# Mutating a minibinder against a cupin mannose-6-phosphate isomerase

The target is a cupin-superfamily mannose-6-phosphate isomerase from Actinomycetes, possibly a single domain of that protein.

Target sequence: MSDKRNIDTVMDAVDQKWMPHVLAEVNDYDVKVANVEGDFPEHAHADTDEFFLVLAGRLHLELPDRTVTLGPHEVFTVPRGVPHRPRAEEGTRILMFEPRGTVNTGDGNEGAGTTGVRLG

The site consists mostly of loops, which a 92-residue minibinder meets with its first two helices.

Starting binder: SARAALFAELKEQLRKVFELMVELFLPQLEGMSPEEVVRDFRNVLRQQLAYHQAQLEKKYGVKVSAEDEELRELFEENMRRFRELVRAKVAQ

Folding the sequences together gives this model.
Amino acid sequence: MSDKRNIDTVMDAVDQKWMPHVLAEVNDYDVKVANVEGDFPEHAHADTDEFFLVLAGRLHLELPDRTVTLGPHEVFTVPRGVPHRPRAEEGTRILMFEPRGTVNTGDGNEGAGTTGVRLG
Amino acid sequence: SARAALFAELKEQLRKVFELMVELFLPQLEGMSPEEVVRDFRNVLRQQLAYHQAQLEKKYGVKVSAEDEELRELFEENMRRFRELVRAKVAQ
């Protein structure tokens, strides 16, 4: 993960929704990008915060007490332990920044790696 | 039934996802251990299953428990298939 990468090039190459690609690694953190559309099931990350940046489109993060809506260039960090249900409009692209080993509530002991496809 | 239709479609969607994921993950063996590749594959497959399940539950008006035995079997069968592919690739 040492070369310059273009987010749009990566995202244009993979049309599968909600399949994050690890764009870069920074210390113990992954910088992930994904094409997203429609509803993703509610989940929480017990031990890690999750940073969202919307690159294009619109993302709605449904939290227990409110919905946070992000348009392009808007950011929000979902604190650890807070359940959230992402919902994305057509054409939405997001960047996520979170530690490797982040797991959804109820996952097995696969949490040491990443939830994303590493680029070669 | 609605449940049967959901699972038929879920199996087909997961088959397509599995084929794409094999193409994306198997080459990672050039720079990662088999254990690491399988671990990451499992993480992404679980996420993809959760997504497709939720979409189909909405479509068919059915809720499938996270502890559903057929759902677990579907997930684990795909993981067994991937582990076999990894083992074969490592053996050359």

Binder helix 1 lies against target Q16, M19, V117 and R118, while helix 2 reaches target Q16 to M19, D39 to P41 and the loop around T114. All structures and effects on binding described here are computed, based on a model's assessment of the interface, and none is measured. Each mutant is built from and compared with the baseline, the best design so far.

## L20→V/R42→K/Q48→I/K58→H

Q: Binder L20 rests on target Q16 and M19, while R42 and K58 form salt bridges with target E110 and D39. Binder Q48 hydrogen-bonds to target Q16 and the backbone of K17 and W18. What happens when all four change?

A: The mutant ranks far lower and cannot be placed reliably. Isoleucine cannot make glutamine's side-chain hydrogen bonds, a plausible cause, though any of the mutations may contribute.

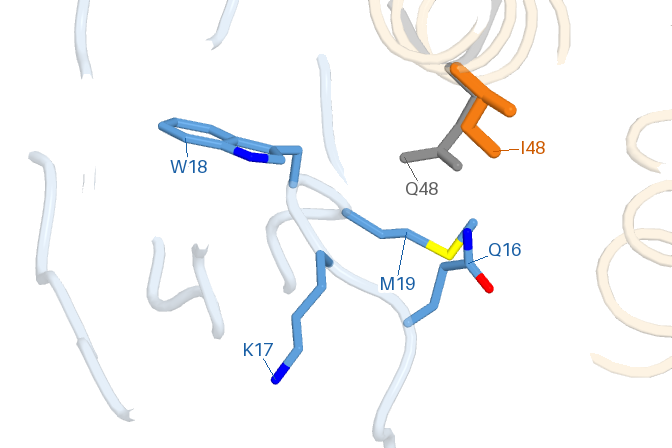
Q48→I laid onto the baseline pose, with the old side chain gray, the new one orange and target Q16, K17, W18 and M19 blue. Each close-up shows one of several predicted models, with close polar atoms joined by dashes; only those that persist from model to model count as bonds in the text.

## N43→S

Q: On helix 2, N43 sits against target T114 and T115 and hydrogen-bonds to the T114 backbone. How does the smaller serine fare?

A: Computed binding goes down. Serine only grazes target T115, and binder H52 loses its hydrogen bond to target Q16. The side chain is probably too short to fill the space.

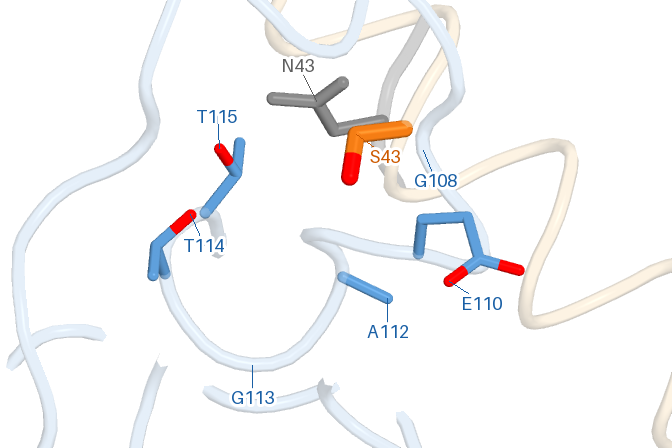
N43→S beside target T114 and T115.

## F25→Q

Q: F25, on helix 1, leans on target V117. What does a polar glutamine do there?

A: It is predicted to weaken binding. Glutamine keeps that contact and hydrogen-bonds to the target R118 backbone. Binder V17 gains packing on target M19, but binder M21, M32 and R39 lose theirs on target M19, R118 and E110, which may outweigh the gains.

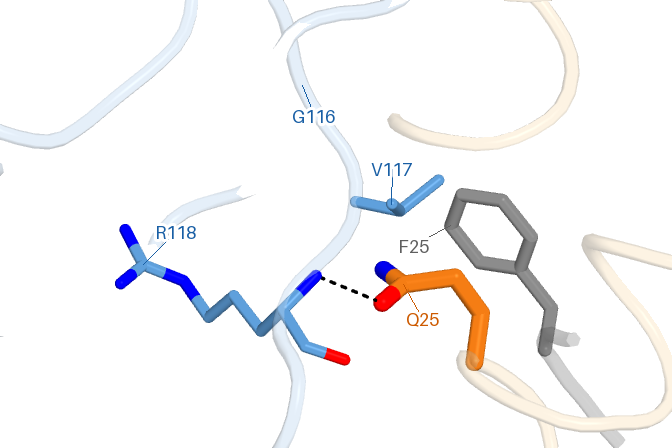
F25→Q with target G116, V117 and R118.

## Q48→W

Q: Besides hydrogen-bonding to target Q16, K17 and W18, helix 2's Q48 touches target M19. What follows if it becomes tryptophan?

A: The mutant scores far below the baseline, with no dependable pose. The bulky ring probably cannot fit this loop or replace an amide that both donates and accepts hydrogen bonds.

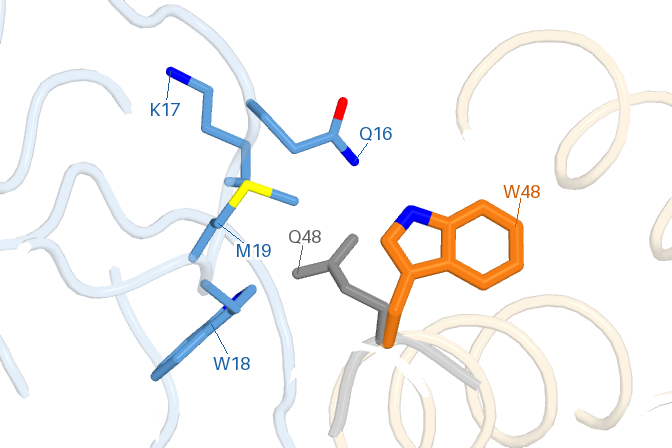
Q48→W laid onto the baseline pose near target Q16 to M19.

## R46→N

Q: R46, on helix 2, forms a salt bridge with target D107. How does a neutral asparagine compare?

A: Computed binding drops sharply, and the binder's placement becomes uncertain. Asparagine lacks arginine's charge and reach, suggesting that the salt bridge helps hold this baseline in place.

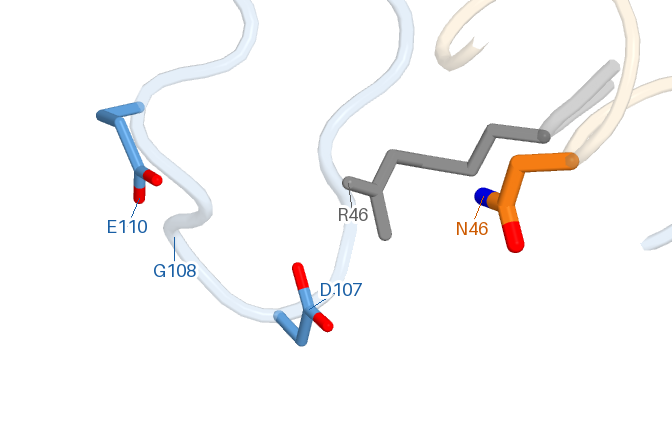
R46→N with target D107, G108 and E110.

## N43→L

Q: Leucine is close to asparagine in size but cannot make N43's hydrogen bond to target T114. Where does it rank?

A: It ranks about level, so the baseline stays. Leucine nestles against target G113, T114 and T115, and this packing apparently makes up for the missing bond.

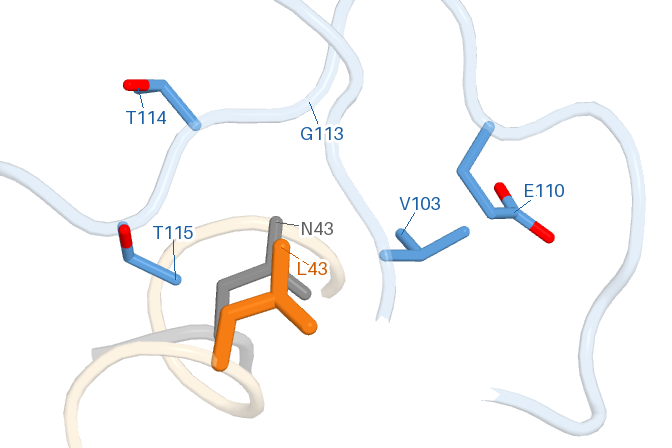
N43→L beside target G113, T114 and T115.

## M21→F/R39→E/Q47→Y/A54→I

Q: Binder M21 touches target M19, R39 meets target E110 and G113, and A54 meets target P41. Binder Q47 lies against target F40 and T115 and hydrogen-bonds to the W18 backbone. What do three larger side chains and a charge reversal bring?

A: They are predicted to diminish binding greatly, and no reliable complex emerges. Crowding, or repulsion between binder E39 and target E110, could be responsible, but the effects cannot be separated.

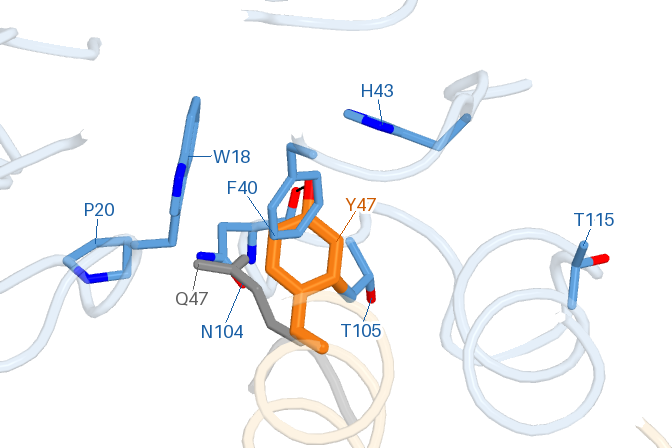
Q47→Y among target W18, F40 and T115.

## A50→D

Q: A50, on helix 2, only brushes target P41. What is the effect of aspartate?

A: The mutant ranks far lower and has no trustworthy pose. Charged groups are costly to shield from water, so a carboxylate may be unwelcome beside the nonpolar proline.

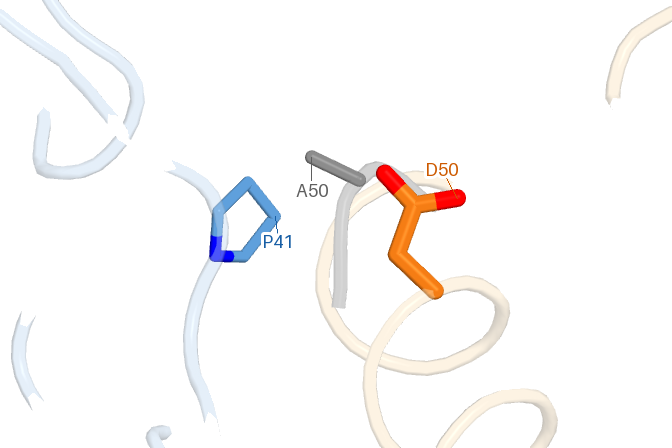
A50→D next to target P41.

## N43→Q

Q: Glutamine carries the amide that N43 offers to target T114, one carbon farther out. How does it score?

A: It scores far below the baseline. Glutamine merely skims target E110, A112, T114 and T115, and binder R39 stops packing against target E110. Taken with serine and leucine, this suggests that fit matters more here than polarity.

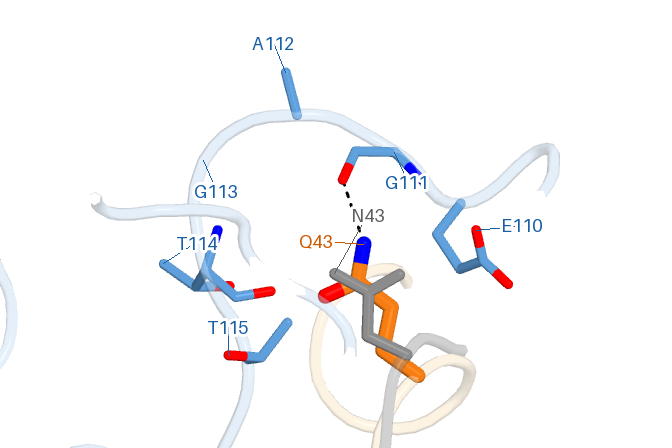
N43→Q with target E110, A112, T114 and T115.

## K11→E/G31→R/Q47→I/A50→Y

Q: K11 on helix 1 and G31 in the following loop make no lasting target contact. Binder Q47 bonds to the target W18 backbone, and A50 grazes target P41. What comes of changing them together?

A: Computed binding is essentially unchanged, and the baseline stays. Binder I47 loses the hydrogen bond but still meets target F40 and T115. Binder Y50 covers target F40, P41 and T105, and R31 reaches target G120. Gains and losses may cancel.

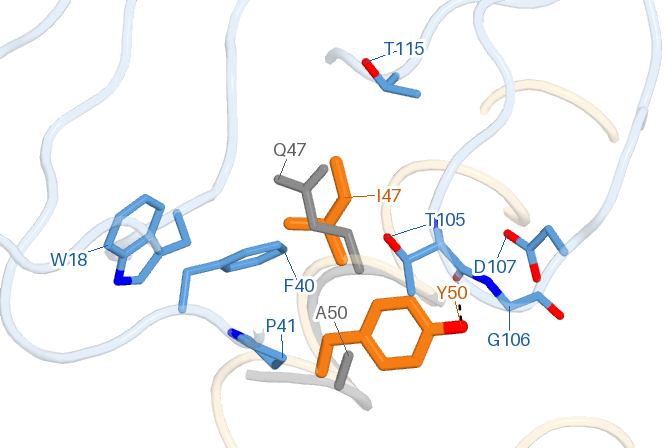
Q47→I/A50→Y with target W18, F40, P41, T105 and T115.

## Q47→N

Q: Binder Q47 touches target F40 and T115 as well as bonding to the W18 backbone. What if it is shortened by one carbon?

A: The mutant ranks higher and becomes the baseline. Asparagine keeps only the packing against target F40, so the contacts do not explain the gain.

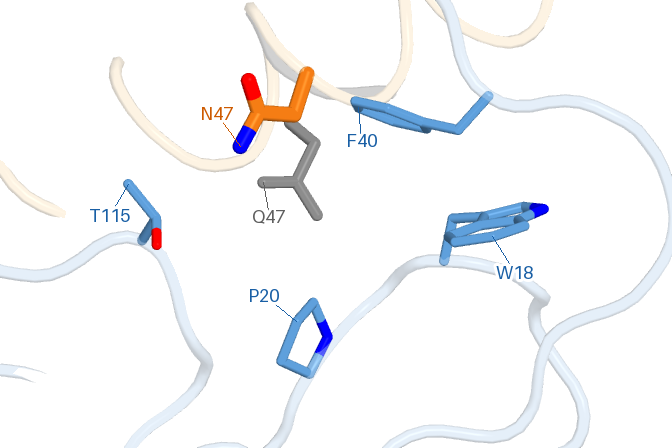
Q47→N near target W18, F40 and T115.

## R39→A

Q: In this baseline, helix 2's R39 lies against target A112 and G113. What does trimming it to alanine do?

A: It is predicted to strengthen binding and is carried forward. Alanine still touches target A112. A long, charged side chain with no salt bridge may cost more to hold against this loop than it returns.

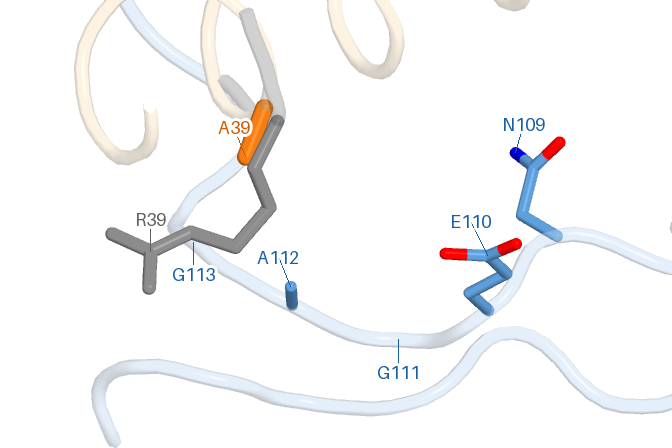
R39→A beside target A112 and G113.

## L20→T

Q: L20, on helix 1, rests on target Q16 and M19. How does the smaller, polar threonine compare?

A: The two rank about equally, and leucine stays. Threonine makes only glancing contact with target Q16, and binder Q48 loses its hydrogen bond to that residue. These particular contacts seem to contribute little.

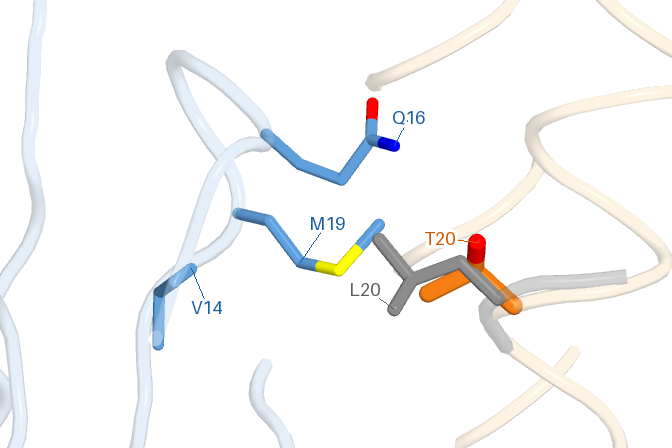
L20→T with target V14, Q16 and M19.

## V17→Y/M21→V/Q28→D/A50→E

Q: On helix 1, V17 brushes target Q16 and M19, M21 touches target M19, and Q28 bonds to the target R118 backbone. Binder A50 grazes target P41. How does this combination fare?

A: Computed binding falls steeply, leaving no credible pose. The acid at binder position 50 recalls A50→D, but this mutant cannot single out a cause.

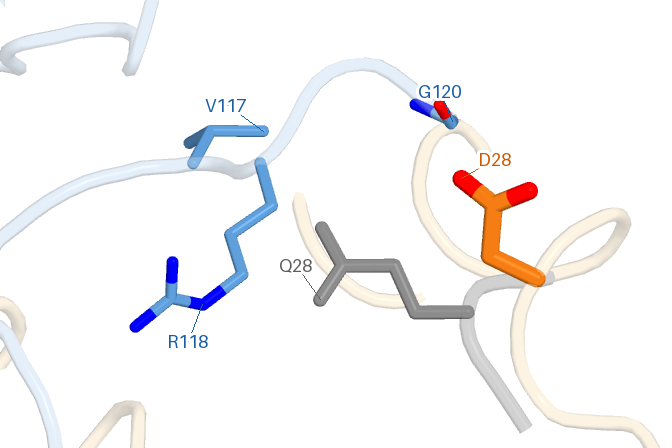
Q28→D laid onto the baseline pose by target V117, R118 and G120.

## Q28→Y

Q: Binder Q28 both lies against target R118 and hydrogen-bonds to its backbone. What does tyrosine do here?

A: It ranks far lower. Tyrosine keeps both interactions and adds packing against target V117, so the contacts offer no explanation. Perhaps the ring is hard to accommodate.

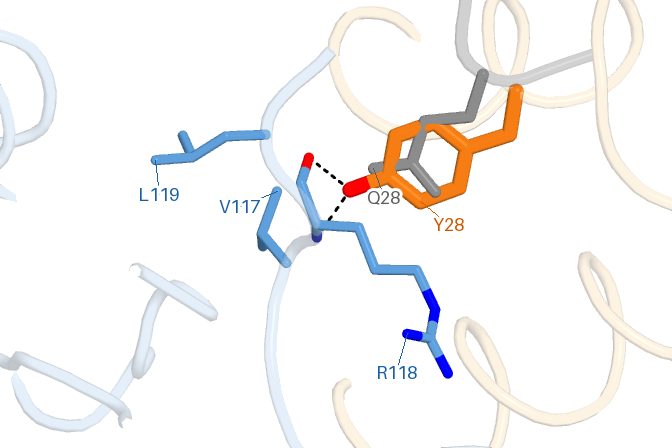
Q28→Y with target V117, R118 and L119.

## V17→Y

Q: Binder V17 makes only light contact with target Q16 and M19. What happens with tyrosine as the sole mutation?

A: It is predicted to weaken binding severely, with no reliable placement. There is probably too little room for the ring. This mutation alone could account for the earlier result that included it, though its companions there may also do harm.

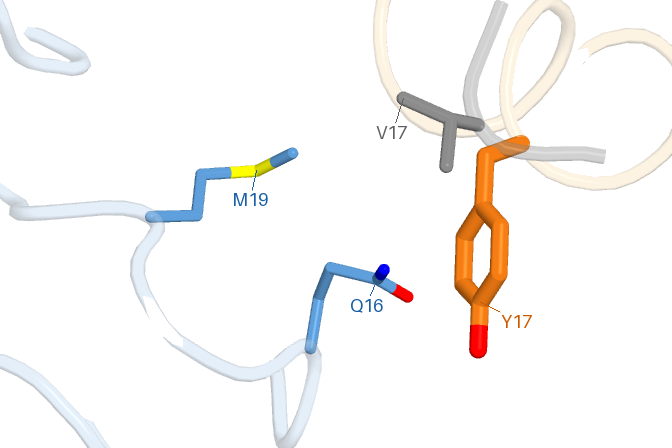
V17→Y laid onto the baseline pose near target Q16 and M19.

## Q28→N/G31→W/M32→Q/A54→N

Q: Binder Q28 and loop residue M32 both touch target R118, G31 has no steady partner, and A54 meets target P41. Where does this mutant land?

A: It scores above the baseline and replaces it. Binder W31 spreads across target R118, L119 and G120. Binder N28 keeps the backbone hydrogen bond, Q32 and N54 keep their predecessors' packing, and K58 now sits near the like-charged target R85. Tryptophan's broad surface is a plausible source of the gain, but no mutant isolates it.

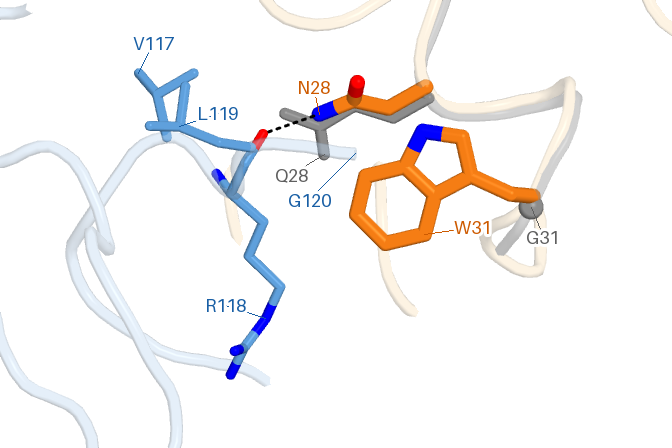
Q28→N/G31→W along target V117 to G120.

## V17→R/N28→D/D40→Y/H52→Q

Q: Binder V17 and H52 brush target Q16, and N28 bonds to the target R118 backbone. Binder D40 forms a salt bridge with target R118 and hydrogen-bonds to the T114 backbone. What results from replacing them?

A: The mutant ranks far lower, and its pose is unresolved. Tyrosine cannot keep the salt bridge, and arginine may crowd binder position 17, though the individual effects are unknown.

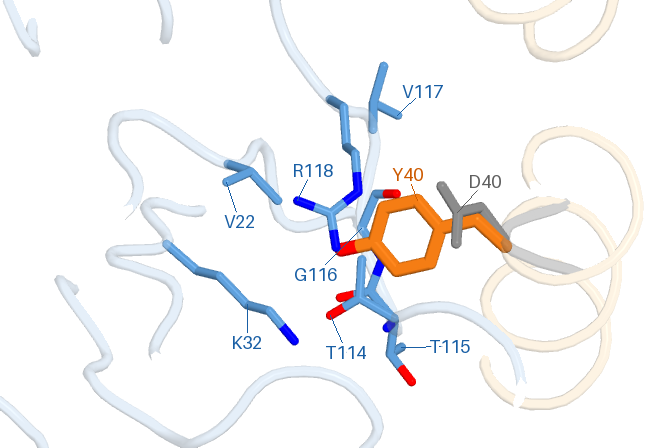
D40→Y laid onto the baseline pose among target T114 to R118.

## W31→R/A39→R/V44→N/D68→E

Q: Binder W31 covers target R118 to G120, A39 skims target A112 and G113, and V44 sits against target M19, T115 and G116. Binder D68, in a loop, has no steady contact. What do these mutations do?

A: Computed binding goes down sharply, so the baseline stays. Binder R31 holds only target G120, while R39 lies against target A112 and G113. Binder N44 bonds to the target G116 backbone but leaves M19, and binder L24, Q32 and N43 each lose some packing. New hydrogen bonds apparently do not repay the lost nonpolar contact, though no single mutation can be blamed.

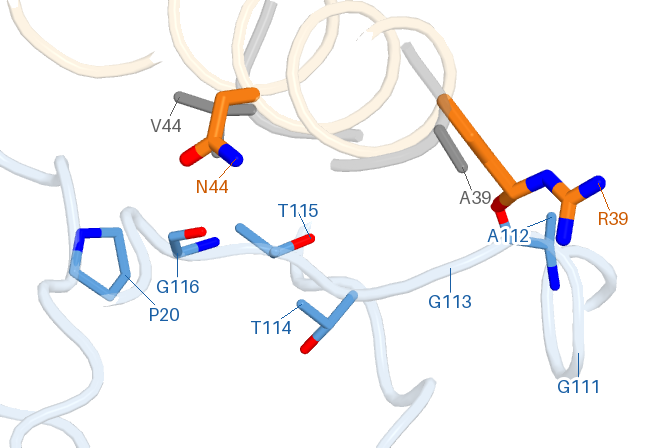
V44→N/A39→R with target A112 to G116.

## What this target wants from a binder

The best design carries Q28→N/G31→W/M32→Q/R39→A/Q47→N/A54→N. It ranks far higher than the start, and its interface is predicted with confidence.

Final binder: SARAALFAELKEQLRKVFELMVELFLPNLEWQSPEEVVADFRNVLRNQLAYHQNQLEKKYGVKVSAEDEELRELFEENMRRFRELVRAKVAQ

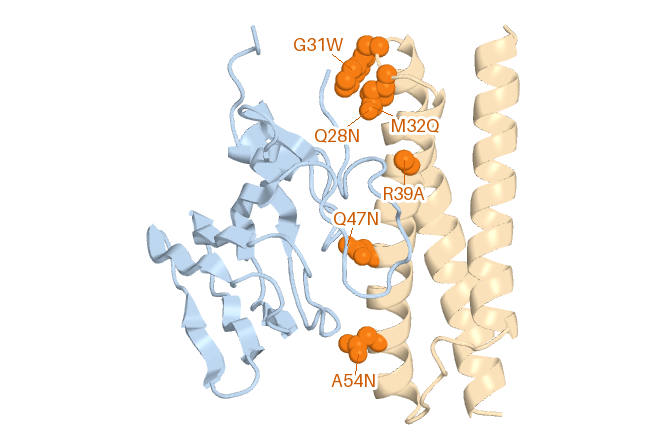
The final complex, with the target pale blue, the binder pale orange and side chains that differ from the start as orange spheres.

The predictions favor a helix 2 that fits closely against the target's loops. Binder Q48 supplies an amide to the backbone of target K17 and W18, and D40 pairs with target R118. Binder position 43 suits asparagine or the similarly sized leucine, 47 prefers asparagine to glutamine, and 39 prefers alanine to arginine. Arginine is favored over asparagine at 46, although its starting salt bridge is not among the final contacts.

Around these, the favored design places M21 and V44 on target M19, F25 on target V117, Y51 on target W18 and F40, and W31 along the target's C-terminal tail. These nonpolar and aromatic side chains look worth keeping, though only F25 is tested alone.

The predictions disfavor large rings at binder positions 17, 28 and 48, aspartate at 50, and serine or glutamine at 43. Overall they seem to reward side chains sized to their space more than additional hydrogen bonds.